Substitutions in a nanobody directed at TcrA

The surface covered by the binder consisted of a helical stretch and an adjoining loop of the transcriptional regulatory protein TcrA from Lactobacillus helveticus. The binder was a nanobody (VHH) of 117 residues. All structures and binding outcomes described here were computed, and nothing was measured experimentally.

Target sequence: MTKPFSLKELLTRLRSKERRQDDFTPNEVSIGDVILNVSEQELVSHNSIRLNGQETQLMDYFILNEGKELSTEELLSHVWKNDEDANSDVVWIYVSYLRQKLQSIQSTITIDGIKGGNYQLVK

Starting nanobody: QVQLQESGGGLVQAGGSLRLSCAASGSSISDYIMGWYRQAPGKQRELVAVINSEMTIYADSVKGRFTISRDNAKNTVYLQMDSLRPEDTAVYYCNALGKYYTTKNYWGQGTQVTVSS

Backbone model:
């Protein structure tokens, strides 16, 4: 017996299969009205905006963990894992940049959370 | 690596204004997220404001009263502090944070701001 897939789940599975089967595959992930192109470091909704490398990695981690509350410590350990100087202020700074960039591309996606606490990507 | 020197601190009455400067040398401030932090006696150092080439971020406690700005030609960052309150009394530190491939922090030695009632 099989369950129906959501469109998002189907697109994610198709993109993962394409990556394994081809030497070139766009590294795109999506949530709601946002597409993140990891290889181009571009966040796309009604408009588009460039990200730096750290913003791209942070947004990718949020999308991969859609629906989960992510602690500051978890974000430090996974997104800044080889950076001993990173701290809770660094996480808050980058979350704040992503919040502003999501707004600038007119996305309905937001990031909930307070400095030093847990953050969550919200559709 | 960048060296940072703050100036412009001093004693000011509540409601007054003060402008802090942070002169950078050794590297261009355009390579960093530049910021101001402050530390009151007995408290942890707290973020006040940061600026990169395109965006500014402020702590809630200073929004609407403080303005961070930069002058790349002078390699200098400023903090305009208006409507000062006694609780703004602290040592203010300039900070440079690497923005792409490292998050190394560089700190100035600090400048004292004292707001009298």
């Amino acid at each position: 017996m099989t369950k129906p897939f959501s469109l998002k789940e189907l697109l994610t599975r198709l993109r993962s299969k394409e990556r394994r089967q081809d030497d070139f595959t766009p590294n795109e992930v999506s949530i709601g009205d946002v597409i993140l192109n990891v290889s181009e470091q571009e966040l796309v909704s009604h408009n588009s905006i460039r990200l730096n490398g750290q913003e791209t990695q942070l947004m990718d981690y949020f999308i991969l963990n859609e629906g989960k509350e992510l602690s500051t410590e978890e974000l430090l350990s996974h997104v800044w894992k080889n950076d001993e100087d990173a701290n809770s202020d660094v996480v808050w700074i980058y979350v704040s940049y992503l919040r502003q960039k999501l707004q600038s591309i007119q996305s309905t996606i937001t990031i909930d959370g307070i400095k030093g606490g847990n953050y969550q990507l919200v559709k | 690596q960048v060296q940072l020197q703050e100036s412009g601190g001093g004693l000011v009455q509540a409601g007054g204004s003060l402008r802090l400067s942070c002169a950078a040398s050794g590297s261009s401030i355009s390579d960093y997220i530049m910021g101001w932090y402050r530390q009151a006696p007995g408290k942890q150092r707290e973020l006040v404001a940061v600026i990169n080439s395109e965006m500014t971020i402020y702590a809630d406690s200073v929004k609407g009263r403080f303005t961070i700005s930069r002058d790349n030609a002078k390699n200098t960052v400023y903090l305009q502090m208006d409507s000062l309150r006694p609780e703004d009394t602290a040592v203010y530190y300039c900070n440079a944070l690497g923005k792409y491939y490292t998050t190394k922090n560089y700190w100035g030695q600090g400048t004292q701001v004292t707001v009298s009632s």

On the target, the helical part of the site comprised D89, V90, W92, I93, Y94, S96, Y97, Q100 and K101, and the loop contributed W80, D83, D85, A86 and N87. Residues were numbered sequentially along each chain, not by an antibody scheme. Each step made substitutions in the current lead, the best nanobody up to that point, and was compared with it.

Step 1. N105Q, in CDR3, was predicted to improve binding. The starting nanobody had no reliably modelled binding mode, whereas the variant docked with Q105 hydrogen bonded to the backbone of target D85. Glutamine carries the same amide as asparagine one carbon further out, which may have brought the target loop within reach. The variant became the current lead.

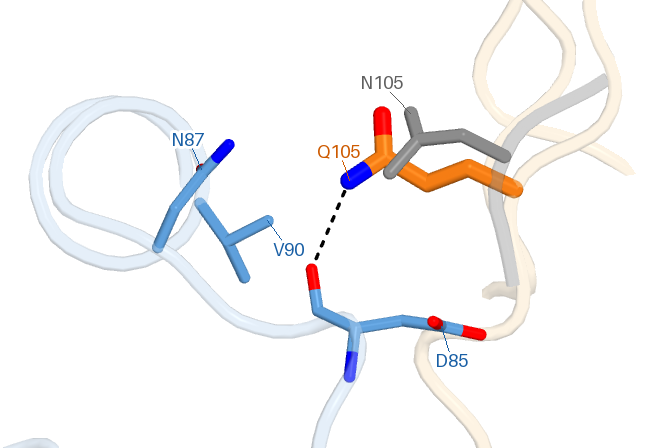
N105Q near target D85, N87 and V90, with the old side chain in gray, the new one in orange and target residues in blue. In every panel, a dashed line is a polar contact in that particular model; the description keeps to bonds found in a majority of the models.

Step 2. Y101G, also in CDR3, gave a predicted gain and was carried forward. The tyrosine had only grazed target Q54 and Q57, and the glycine made no consistent contact, while binder T103 stopped packing against target W80. The contacts did not explain the gain, although removing a bulky, little-used ring may have let CDR3 settle more comfortably.

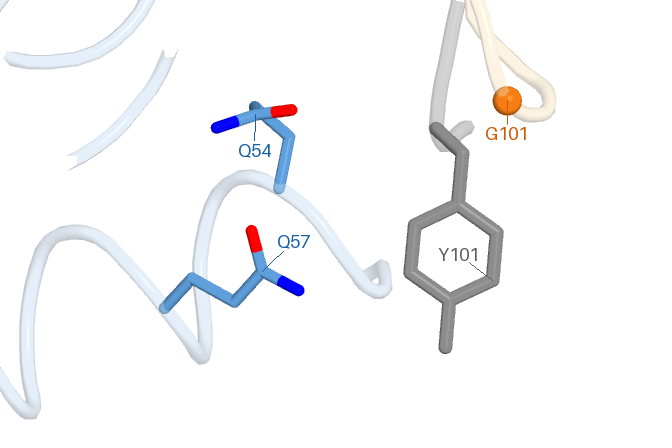
Y101G with target Q54 and Q57.

Step 3. Y58G in CDR2 and L97E in CDR3 were together predicted to bind far worse, and the lead was kept. Binder Y58 had brushed target W92, and binder L97 had packed against target V90; the variant could not be placed reliably. A carboxylate is a poor partner for valine, especially beside an acidic loop, but the loss of the aromatic ring could also have contributed.

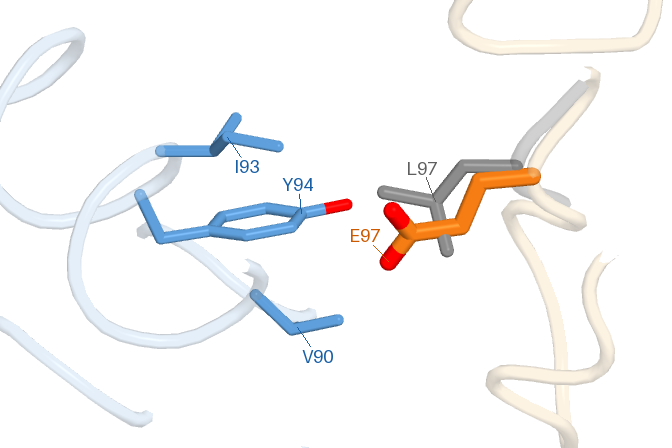
L97E laid onto the earlier design's pose, with target V90, I93 and Y94.

Step 4. With E54D and I57Y, both in CDR2, predicted affinity fell steeply, and neither was retained. In the lead, binder E54 formed a salt bridge with target K101, and binder I57 lay against target W92, I93, S96 and Y97. No dependable pose remained. Aspartate has a shorter reach and tyrosine might have crowded the helix, but the two effects could not be separated.

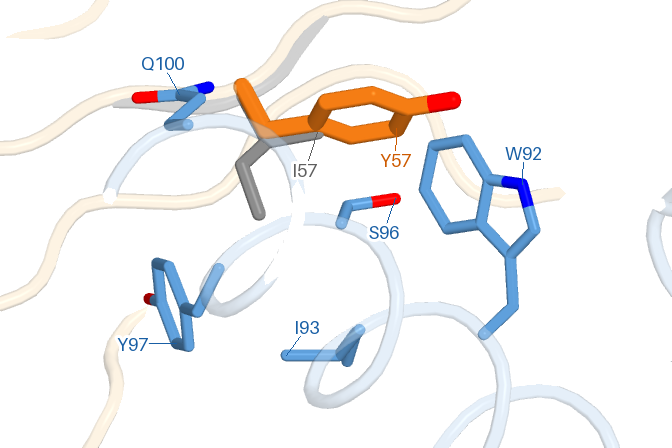
I57Y laid onto the earlier design's pose, with target W92, I93, S96, Y97 and Q100.

Step 5. I33L, in CDR1, was predicted to destabilize the complex severely and was discarded. The isoleucine had packed against target Y94, and with leucine the binding mode became uncertain. Because the two side chains share size and hydrophobicity and differ in where they branch, this position appeared to depend on shape.

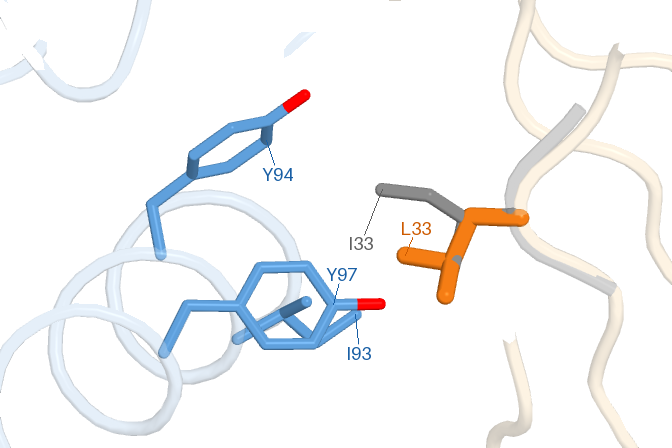
I33L with target I93, Y94 and Y97.

Step 6. The CDR2 pair N52T and I57L was predicted to bind more weakly, leaving the lead unchanged. T52 still packed against target Y97 but lacked the asparagine's hydrogen bond to it, and L57 kept target I93, S96 and Y97 while losing W92. Binder T56 lost its backbone hydrogen bond to target Q100. In CDR3, T103 exchanged target A86 for W80, and Q105 regained a bond to the target D85 backbone that had lapsed in the lead. Either substitution could have loosened the fit along the helix.

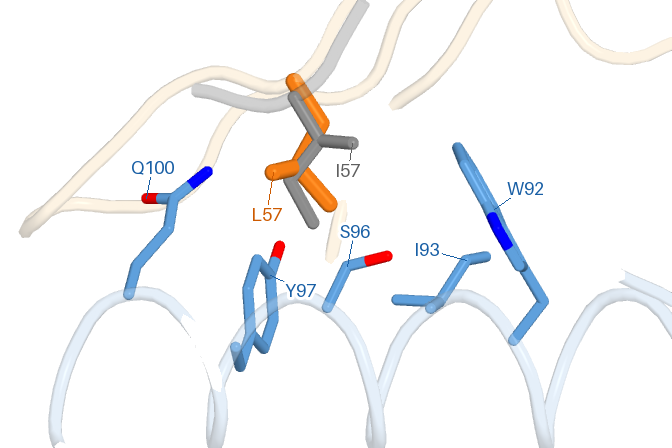
I57L with target W92, I93, S96, Y97 and Q100.

Step 7. I57R produced a large predicted loss and was not carried forward. The packing of this CDR2 isoleucine on target W92, I93, S96 and Y97 gave way to a model with no trustworthy pose. A long, charged side chain was probably ill suited to this largely nonpolar face of the helix.

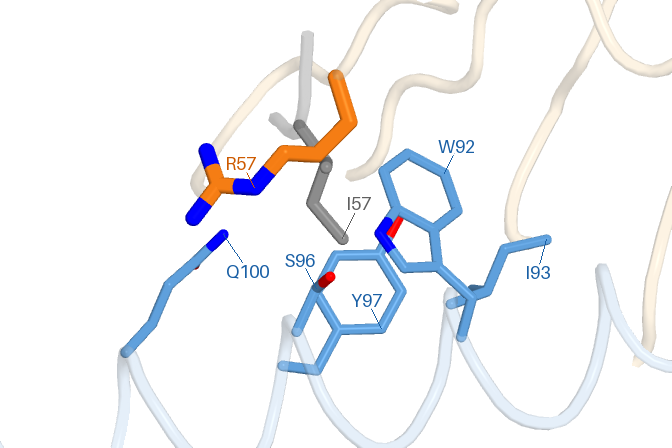
I57R with target W92, I93, S96, Y97 and Q100.

Step 8. N52Y left predicted affinity about unchanged, so the lead stood. The tyrosine packed against target Y97 and hydrogen bonded to it through the binder backbone, in place of the asparagine's bond. Binder I33 gained target I93, and binder V50 and M55 made new contacts with target Y97. Against this, binder E54 lost its salt bridge, I57 lost target I93, and T103 lost its bond to the target A86 backbone. These changes apparently offset one another.

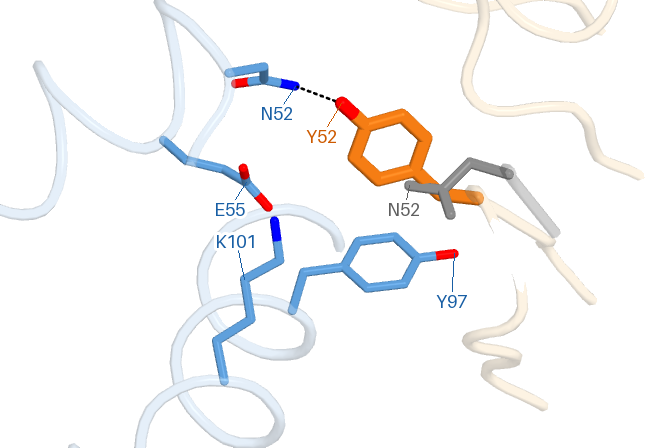
Binder substitution N52Y with target N52, E55, Y97 and K101.

Step 9. N52I combined with M55D was predicted to bind much more weakly, and the pair was dropped. Binder N52 had hydrogen bonded to target Y97, and binder M55 had packed against target Y97, Q100 and K101; the variant had no reliable placement. Isoleucine cannot form a side-chain hydrogen bond, and aspartate lacks methionine's long nonpolar surface, so either CDR2 change was a plausible cause.

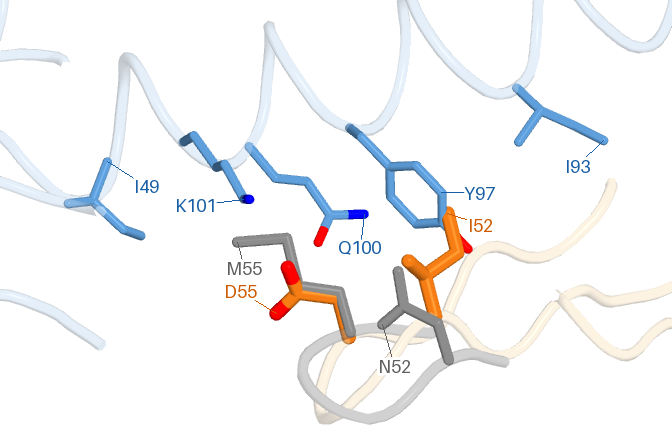
M55D and N52I laid onto the earlier design's pose, with target I49, I93, Y97, Q100 and K101.

Step 10. Predicted affinity rose with N52D, which became the current lead. Like asparagine, the aspartate packed against target Y97 and hydrogen bonded to it. A carboxylate can be a stronger acceptor for a tyrosine hydroxyl, which might account for the gain, although no new contact appeared. Binder T103 no longer packed on target A86, and the salt bridge from binder E54 to target K101 disappeared, suggesting that this bridge was dispensable.

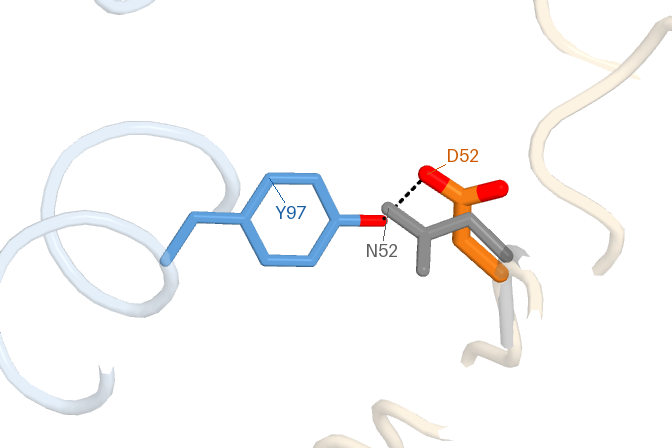
N52D with target Y97.

Step 11. T56S in CDR2 with T103K in CDR3 was predicted to bind worse and was set aside. Binder T103 had hydrogen bonded to target D83 through both backbone and side chain, bonded to the target A86 backbone, and packed against target D83 and V90. Lysine kept only the packing on D83. S56 merely skimmed target Y97 and Q100, without the earlier backbone bond. Packing on the helix shifted, and binder D52 came close to the like-charged target E55. The loss could not be assigned to one substitution.

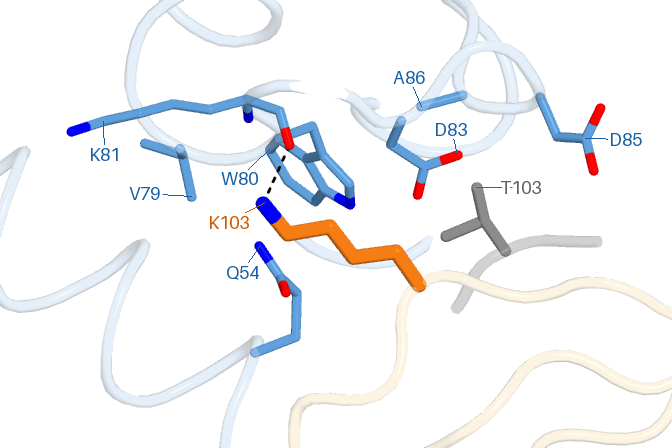
T103K with target Q54, W80, D83, D85 and A86.

Step 12. Y58R and L97V were jointly predicted to destabilize the complex greatly, and the lead was retained. Neither new residue held a persistent contact, so the light touch on target W92 and the packing on target V90 were both gone. Binder T103 lost part of its hold on the target loop, and binder D52 again approached target E55. Valine may have been too short to reach V90, but as in step 3, binder positions 58 and 97 changed together.

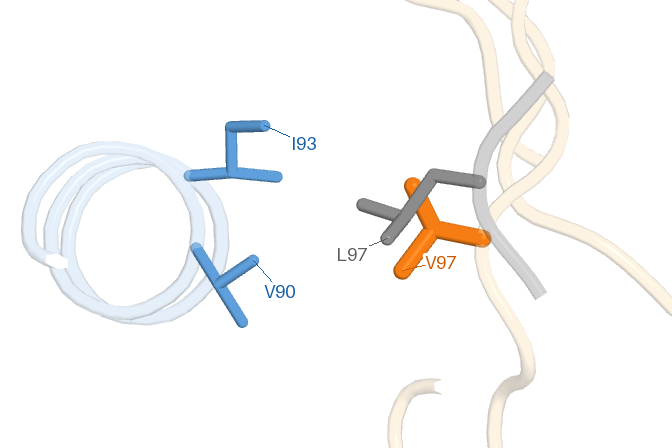
L97V with target V90 and I93.

Step 13. T102S, in CDR3, was predicted to bind more tightly and was adopted. The threonine had made glancing contact with target D83, and the serine lightly touched both D83 and D85. So small a difference did not clearly explain the gain; dropping a methyl group while keeping the hydroxyl may have eased the fit against the acidic loop.

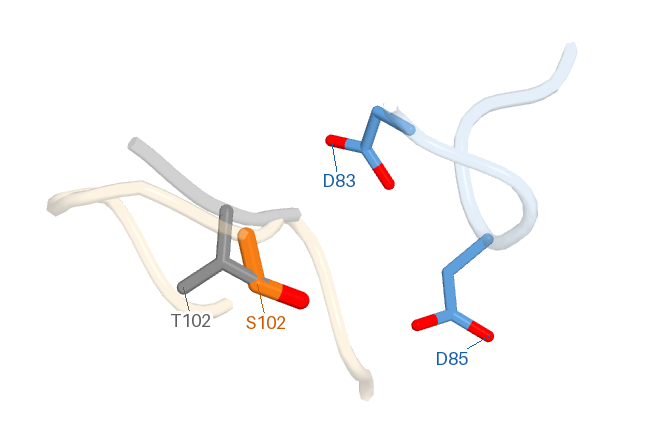
T102S with target D83 and D85.

Step 14. T56I brought a predicted loss and was not kept. The backbone hydrogen bond from this CDR2 position to target Q100 survived, but binder D52 stopped packing against target Y97 and binder I57 against target I93. The isoleucine added no packing of its own, so it may have acted indirectly by shifting the loop.

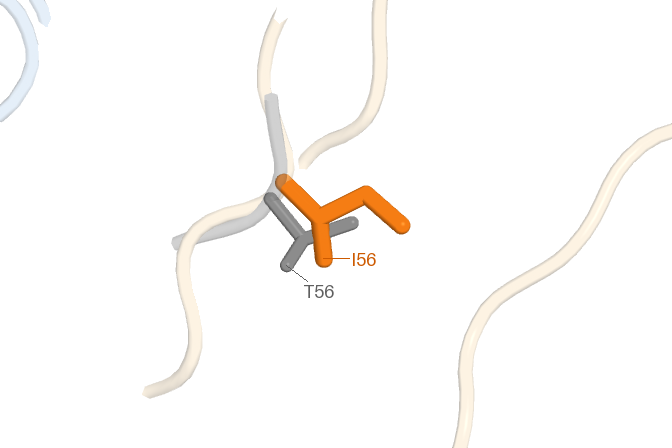
T56I, with no target residue close enough to be drawn.

Step 15. With T103R, predicted affinity fell, and the current lead remained. The arginine formed a salt bridge with target D83, hydrogen bonded to target Q54 and packed against both, but gave up the threonine's hydrogen bonds to target D83 and A86 and its packing on V90. Binder D52 lost its bond to target Y97 and neared target E55, while binder I33 and V50 gained packing on the helix. Charge pairing apparently did not make up for the close fit of threonine.

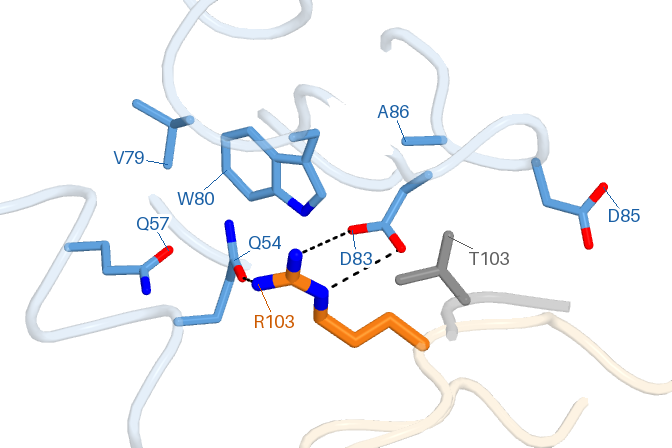
T103R with target Q54, W80, D83, D85 and A86.

Step 16. M55Y, in CDR2, was predicted to bind far worse and was discarded. Tyrosine packed against the same target residues as methionine, Y97, Q100 and K101, and added a backbone hydrogen bond to Y97. However, binder D52 now bonded to target Y97 through its backbone rather than its side chain, and framework L47 lost target W92. The rigid ring may have displaced the binder, although the contacts hardly accounted for the size of the loss.

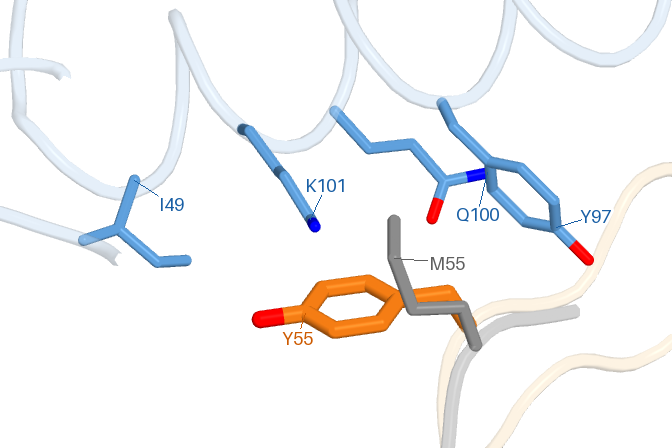
M55Y with target I49, Y97, Q100 and K101.

Step 17. I29V in CDR1 and S53G in CDR2 were together predicted to stabilize the complex, and both entered the current lead. Neither position made lasting contact with the target, before or after. Framework Y37 began to pack against target D89, while binder M55 lost target K101. The benefit was presumably indirect, perhaps through loop conformation, and could not be credited to either substitution alone.

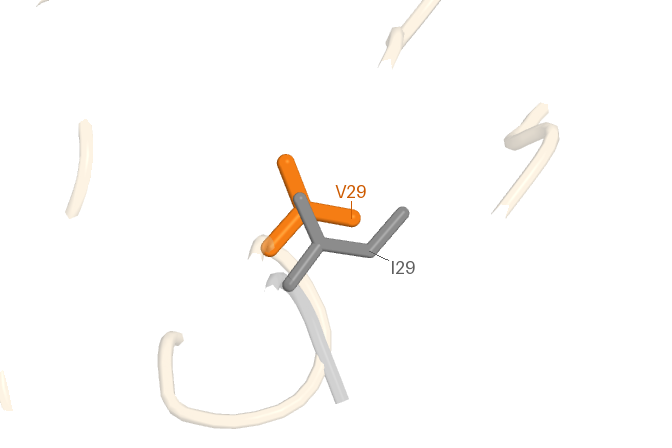
I29V, with no target residue close enough to be drawn.

Step 18. T103R, made this time in the updated lead, gave a large predicted loss and was not retained. Arginine again traded the threonine's hydrogen bonds and packing for contacts with target Q54 and a salt bridge to target D83. In addition, binder Y37 lost target D89 and binder L97 lost target V90, suggesting that the long side chain disturbed the neighboring packing.

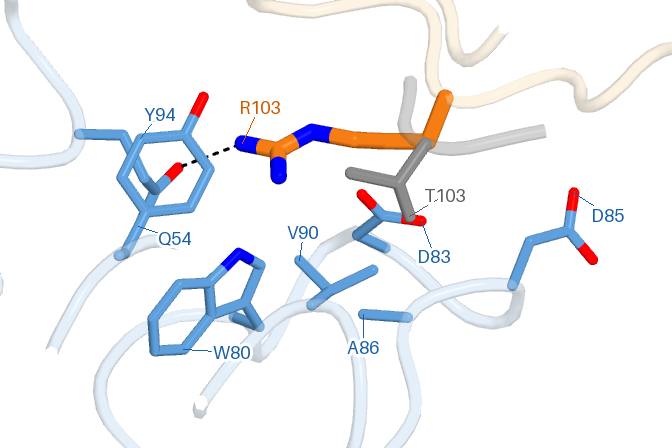
T103R with target Q54, D83, A86, V90 and Y94.

The best design overall was that of step 17, carrying I29V, N52D, S53G, Y101G, T102S and N105Q. It had a confidently modelled interface and was predicted to bind far better than the starting nanobody.

Final nanobody: QVQLQESGGGLVQAGGSLRLSCAASGSSVSDYIMGWYRQAPGKQRELVAVIDGEMTIYADSVKGRFTISRDNAKNTVYLQMDSLRPEDTAVYYCNALGKYGSTKQYWGQGTQVTVSS

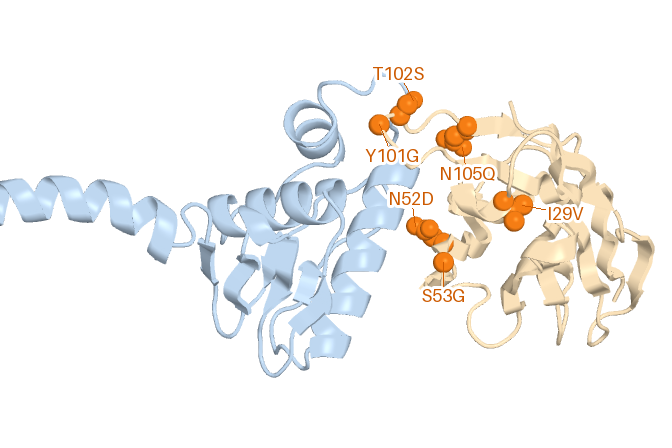
The whole final complex, with the target in pale blue, the binder in pale orange and side chains that differ from the start as orange spheres.

Taken together, the predictions favored closely fitting nonpolar side chains along the target helix. Binder I33 covered target Y94 and Y97, I57 covered I93, S96 and Y97, and the flexible M55 covered Y97 and Q100. Binder L47 and V50 added packing on target I93, Y37 on target D89 and L97 on target V90, although none of these was varied alone. Aspartate was the preferred residue at binder position 52, hydrogen bonding to target Y97, and threonine at position 56, whose backbone bonded to target Q100.

At the target's acidic loop, the predictions favored a compact hydroxyl side chain, binder T103, bonded to target D83 and the A86 backbone, with binder K104 packing against target D85. Small residues were preferred at binder positions 101 and 102, and glutamine at 105, although its early hydrogen bond did not persist. The predictions argued against leucine at binder position 33, tyrosine at 55, isoleucine at 56, and arginine at 57 or 103, even where arginine offered a salt bridge.